Interviewer: What is the target, and where does the binder sit?

Designer: It is an RNase H type-1 domain-containing protein from candidate-phyla bacteria. A 65-residue minibinder lays two helices across its strands, a helix end and an adjoining loop. The structures and binding effects here are a prediction model's plausible guesses, with nothing measured.

Interviewer: The target sequence is: MGREGEPVHKLFVHTCGISRGNPGAAAVGLLLLDEQGHVVEEVGELIGRATPEVAEYKALIAGARKAADYSPDEAVFLTDSHVLVNQVNGVSQPREPHLQYLNQLALELLGQLPKWRLNYLESDANSAARRLAEQAFREKNRSERERARLARELSERLSLLSLDELRKVESFIRSLRAKSA

The starting binder, our first reference, is: MTREEYLKHKQEFQNESAELNKALTKAGLSEESKEERAEIDKRFSKAHSDWQAVQRQYARDLKAQ

This is the structural model for those sequences.
Amino acid sequence: MGREGEPVHKLFVHTCGISRGNPGAAAVGLLLLDEQGHVVEEVGELIGRATPEVAEYKALIAGARKAADYSPDEAVFLTDSHVLVNQVNGVSQPREPHLQYLNQLALELLGQLPKWRLNYLESDANSAARRLAEQAFREKNRSERERARLARELSERLSLLSLDELRKVESFIRSLRAKSA
Amino acid sequence: MTREEYLKHKQEFQNESAELNKALTKAGLSEESKEERAEIDKRFSKAHSDWQAVQRQYARDLKAQ
Repeated sequence: MGREGEPVHKLFVHTCGISRGNPGAAAVGLLLLDEQGHVVEEVGELIGRATPEVAEYKALIAGARKAADYSPDEAVFLTDSHVLVNQVNGVSQPREPHLQYLNQLALELLGQLPKWRLNYLESDANSAARRLAEQAFREKNRSERERARLARELSERLSLLSLDELRKVESFIRSLRAKSA
Repeated sequence: MTREEYLKHKQEFQNESAELNKALTKAGLSEESKEERAEIDKRFSKAHSDWQAVQRQYARDLKAQ
């Protein structure tokens, strides 16, 4: 019943934010399930650089936005971050201004849902969301290796070009960079 | 309410949440445990609502001081 194109009465949204440093390269993973435990959607996405705390907040924020796309009557969010759970549920308060902002944004987005809760889930039980975040890094690494290989091959080919040919390549590259700027 | 009463309610919410989380983990995700999970979820919903009410009351009390 809770499949693509049909209303989902209640969503279970597993979120995980990971960071490779404090701060470091970061990613979020989202796993949305219906009441029967069927997968509604999976998301793995890089979010740039973040501290671990920011990554967890951004995962929850992304989860809240994604959940809203399904117009559920209720969404139950699940995370293995004790700090996030306590701060969003009002048990403790973030001290740093940027975390206070993310806390307020998360509560605003959650509040747009008819009904929501945020519960703690042990890390082992949240492994699917974590794996989705980790997959985002693996995809980036593969893409970076491919880019590096191609750059080396092109550099070798450029060394064999005449001056006239190099001028044409230079003009093309300028066109590409100007358009992206 | 007093700060001491507020902190007691906070501890009760944390304890109830932890207990329900353990029960949910043990229940699993199978179709066989569907009714058990629904009962645990109902208790989570009540615990959250009760805690939010406490937070609102305490905030009003602090403002009146």

What holds them together?

Designer: On binder helix 1, K10, F13 and Q14 gather around target V91. On helix 2, D41, F44, S45 and H48 meet target R117, while W51 hydrogen-bonds to the backbone of target N89.

Interviewer: Each round edits the reference, the best design so far. What does K10R+F44I+S45N do?

Designer: It is predicted to impair binding. Binder K10 hydrogen-bonds to target V91's backbone and S45 to target K115, while F44 rests against target R117 and N119. The variant has no reliable placement, and the edits' effects can't be separated.

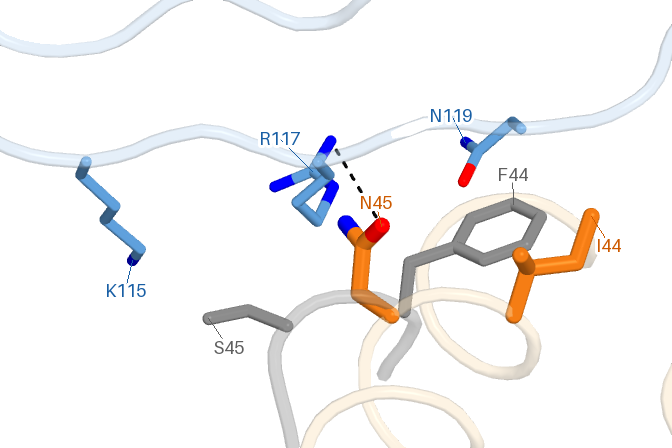
S45N and F44I near target K115, R117 and N119, with old side chains gray, new ones orange and target residues blue. The close-ups each come from a single predicted structure, whose polar contacts are dashed; the text counts only contacts that most of the models share.

Interviewer: And D41N+Q55M?

Designer: That comes out behind in the prediction, with an uncertain pose. Binder D41 forms salt bridges with target K10 and R117, whereas Q55 only grazes target N89 and G90. Losing the negative charge is the likelier cause.

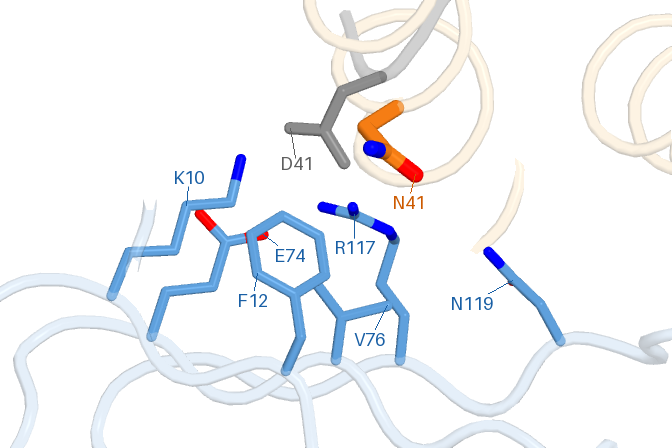
D41N near target K10, F12 and R117.

Interviewer: What about Q14K+T25K?

Designer: It is predicted to bind far better and becomes the reference. Binder K14 keeps the contact with target V91. Where T25 hardly reaches target E122, the longer, positive K25 lies against it and forms a salt bridge. That plausibly outweighs binder N21's lost packing with target Y120, though neither edit is tested alone.

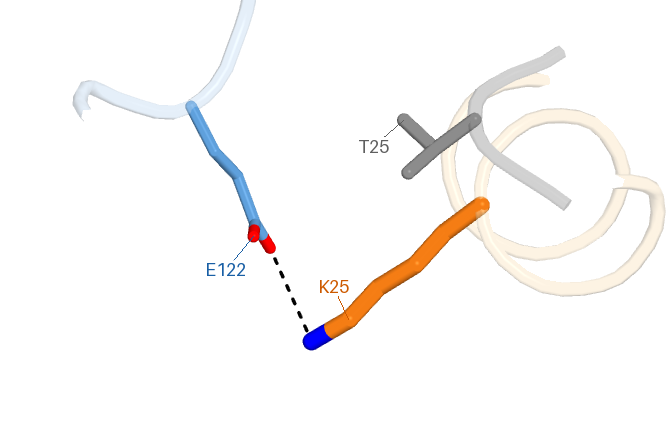
T25K beside target E122.

Interviewer: How does N21M+K25R fare?

Designer: It falls far behind in the prediction. Binder N21 only brushes target Y120, while K25 pairs with target E122. Arginine keeps the charge, yet no dependable pose emerges; either its shape or methionine's bulk could be responsible.

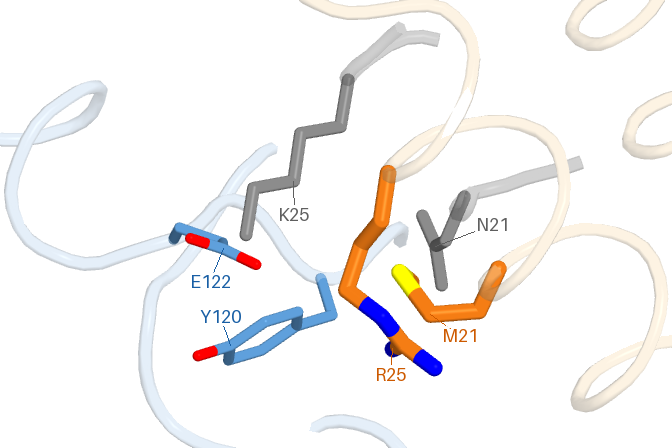
K25R and N21M near target Y120 and E122.

Interviewer: And Y6F+K10R?

Designer: This is predicted to improve binding, so both edits carry forward. Binder F6 loses tyrosine's faint contact with target G90, and R10 stays against target V91 without the backbone hydrogen bond. Binder S45 switches its hydrogen bond from target K115 to R117. These contacts don't explain the gain.

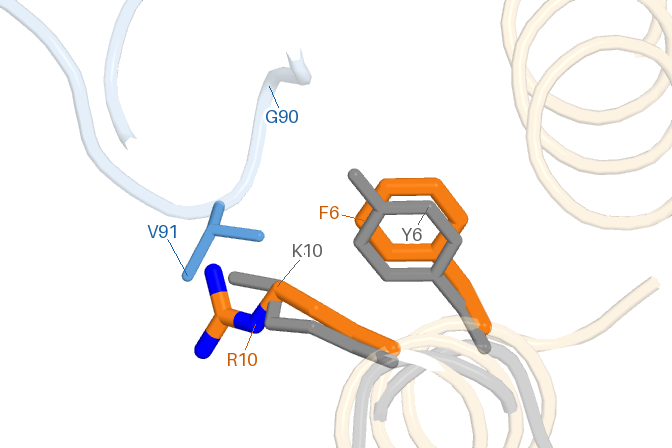
K10R and Y6F near target G90 and V91.

Interviewer: What happens with R10L+K25Y+H48Y?

Designer: It is predicted to bind far worse, and its placement is unclear. In the reference, R10 meets target V91, K25 target E122, and H48 target W116 and R117. Tyrosine cannot keep K25's salt bridge, and may crowd the strand at binder position 48.

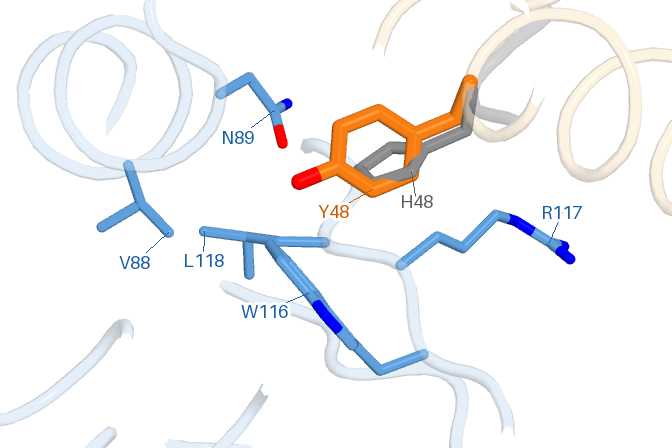
H48Y, overlaid on the reference pose, near target N89, W116 and R117.

Interviewer: F13V+Q52V?

Designer: The pair is predicted to impair binding greatly, leaving no trustworthy pose. Binder F13 covers target N89 and V91, while Q52 just skims target W116. Valine is probably too short to replace the aromatic ring, though Q52V may contribute.

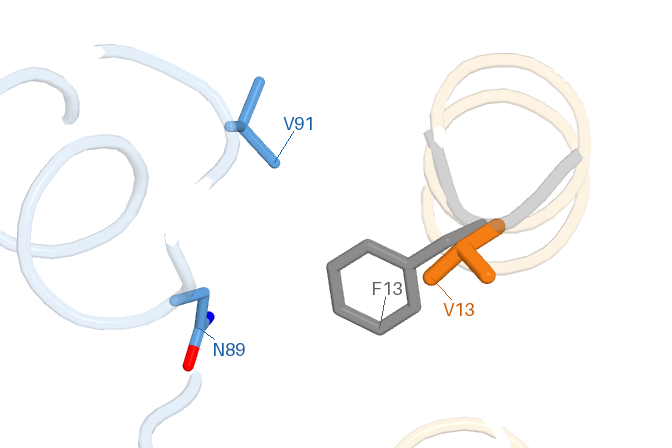
F13V, overlaid on the reference pose, near target N89 and V91.

Interviewer: How about F13Q+D41Q?

Designer: It comes out far behind in the prediction, without a settled pose. The edits remove the ring lying on target N89 and V91 and the charge facing target K10 and R117. Neutral, polar glutamine presumably replaces neither.

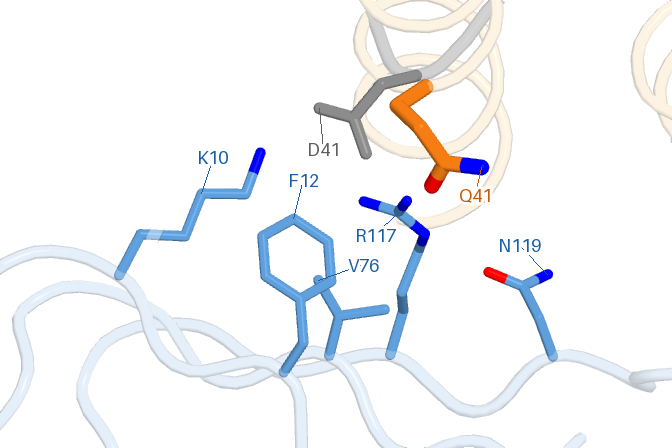
D41Q, overlaid on the reference pose, near target K10 and R117.

Interviewer: And A18D+H48T+R60A?

Designer: It is predicted to bind better and takes over as the reference. Binder positions 18 and 60 make no consistent target contact before or after. H48 touches target W116 and R117; T48 keeps only R117. Binder Q52 now packs against target W116 and hydrogen-bonds to its backbone, perhaps because threonine leaves room. Meanwhile, binder S45's hydrogen bond returns to target K115, and binder Q55 loses one to target N89's backbone.

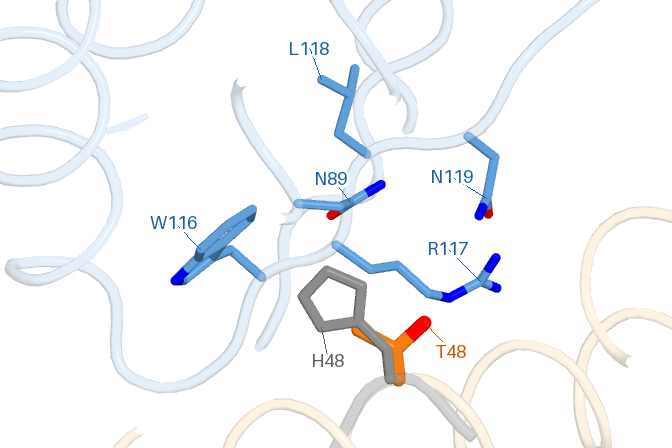
H48T near target N89, W116 and R117.

Interviewer: What does F44W+T48W+S49Q give?

Designer: Much worse predicted binding, with no convincing placement. Binder F44 and T48 already sit against target R117, while S49 scarcely meets target K115. Two tryptophans may overfill the space along the strand.

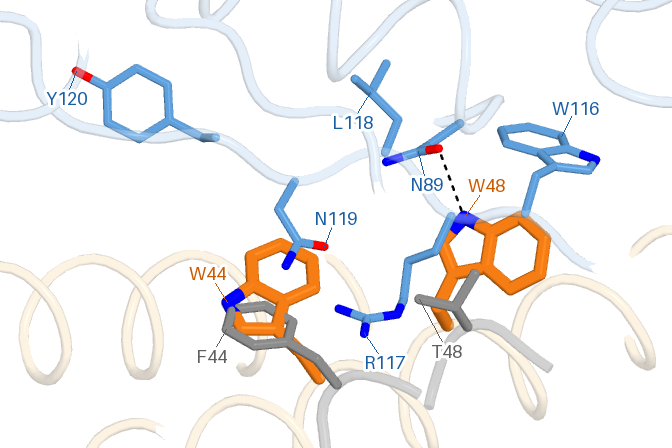
T48W and F44W near target W116, R117 and N119.

Interviewer: And K14Q+T48H?

Designer: Restoring these starting residues is predicted to impair binding. Binder position 14 still meets target V91, position 48 still meets target R117, and binder R10 even gains a hydrogen bond to V91's backbone. The contacts leave the decline unexplained.

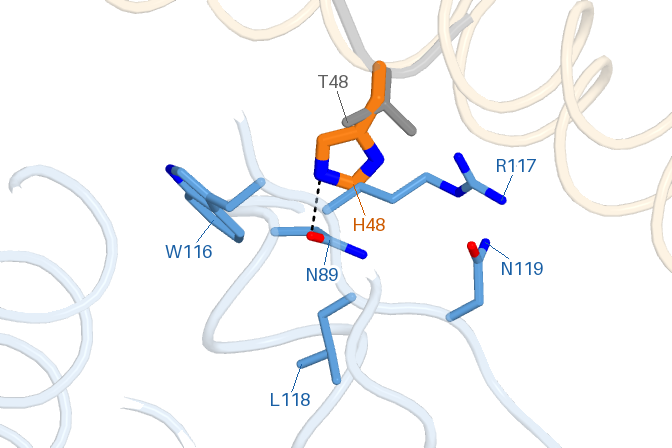
T48H near target N89, W116 and R117.

Interviewer: What about F13R+K14Y?

Designer: It lands far behind in the prediction, its pose unresolved. Binder F13 and K14 both lean on target V91. Arginine's charge may suit that nonpolar side chain poorly, or tyrosine may crowd the loop.

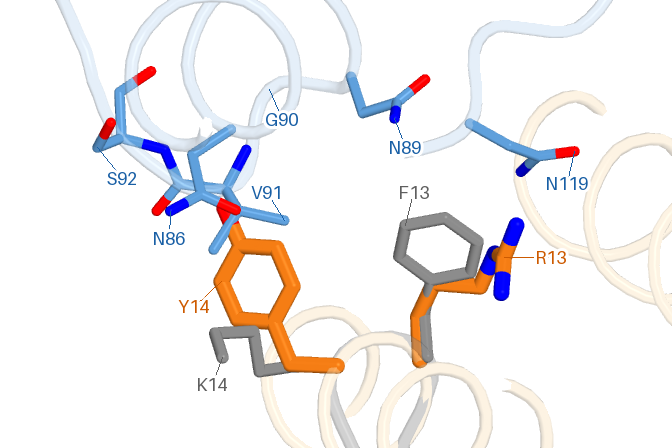
K14Y and F13R, overlaid on the reference pose, near target N89 and V91.

Interviewer: How does R10N+K25R+S45A do?

Designer: It is predicted to bind much worse and cannot be placed reliably. Asparagine shortens the side chain touching target V91, and alanine lacks the hydroxyl that bonds to target K115. Arginine again replaces the lysine paired with target E122, but its own effect remains unknown.

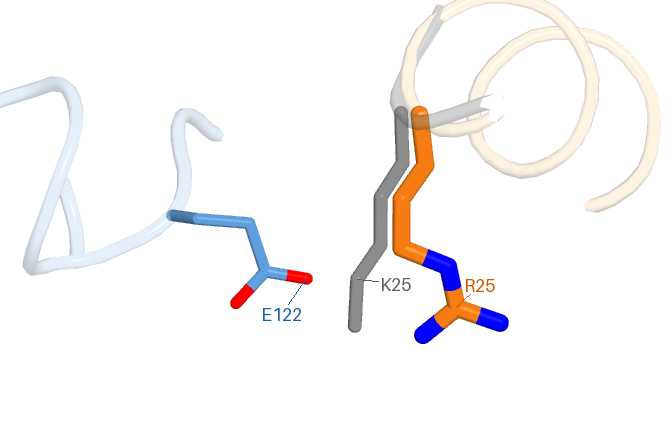
K25R, overlaid on the reference pose, beside target E122.

Interviewer: F13I+D41G+Q52M?

Designer: Together they are predicted to impair binding severely, with no clear pose. They remove the ring on target N89 and V91, the charge pairing with target K10 and R117, and the amide bonding to target W116's backbone. Any could matter, and glycine may also loosen the helix.

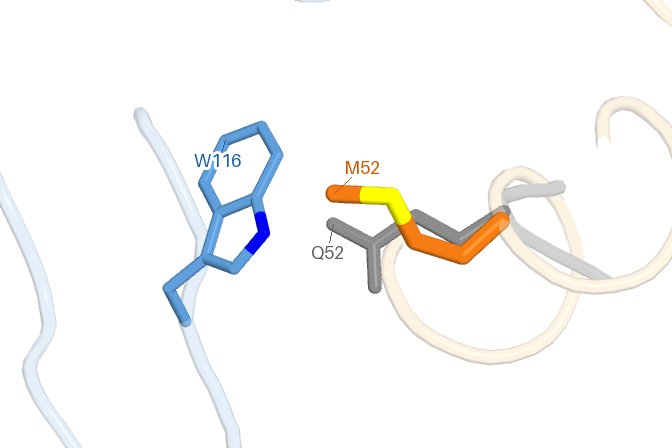
Q52M, overlaid on the reference pose, beside target W116.

Interviewer: And K25P+S45Q?

Designer: That comes out far behind in the prediction. Binder P25 loses the salt bridge and only grazes target E122. Q45 rests against target K115 and moves serine's hydrogen bond from there to target R117. The lost charge pair and proline's tendency to disrupt helices are likely causes.

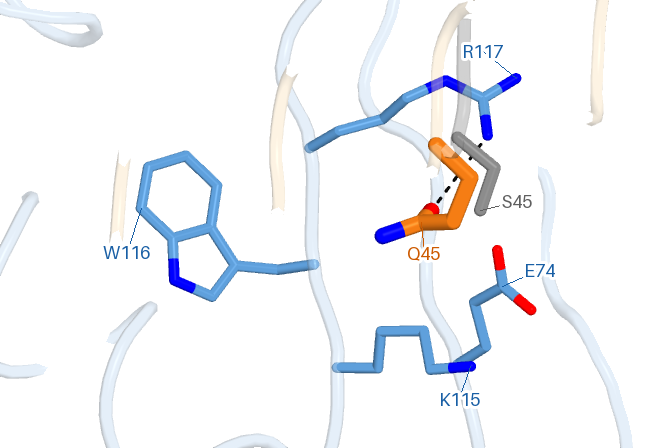
S45Q near target K115 and R117.

Interviewer: Which design is best overall?

Designer: The one carrying Y6F+K10R+Q14K+A18D+T25K+H48T+R60A. It is predicted to bind far better than the start, with a confidently modelled interface.

Its sequence is: MTREEFLKHRQEFKNESDELNKALKKAGLSEESKEERAEIDKRFSKATSDWQAVQRQYAADLKAQ

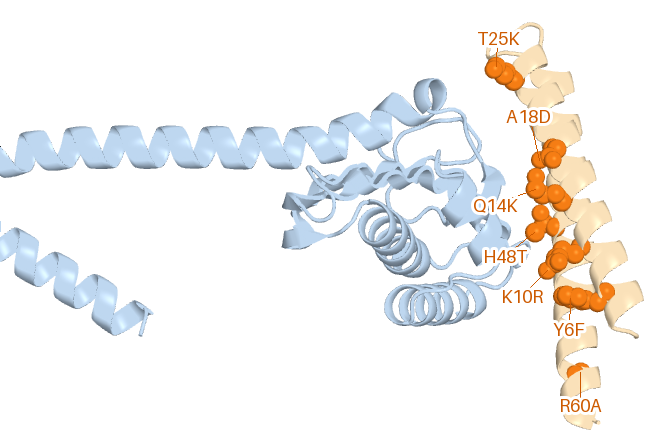
The final complex, with the target pale blue, the binder pale orange and side chains differing from the start as orange spheres.

Interviewer: So what does this target want from a binder?

Designer: The predictions favor complementary charges: binder D41 facing target K10 and R117, and binder K25 facing target E122. Around target V91, they favor an aromatic F13 flanked by the long side chains of R10 and K14. Against target R117, they favor F44 and a compact T48. Binder S45, W51 and Q52 supply hydrogen bonds to target K115 and the backbones of target N89 and W116, respectively.

Because the edits come in groups, each preference is an inference. Still, the predictions argue against removing binder F13's ring, neutralizing D41, replacing K25, especially with proline, or crowding binder positions 44 and 48 with larger aromatics.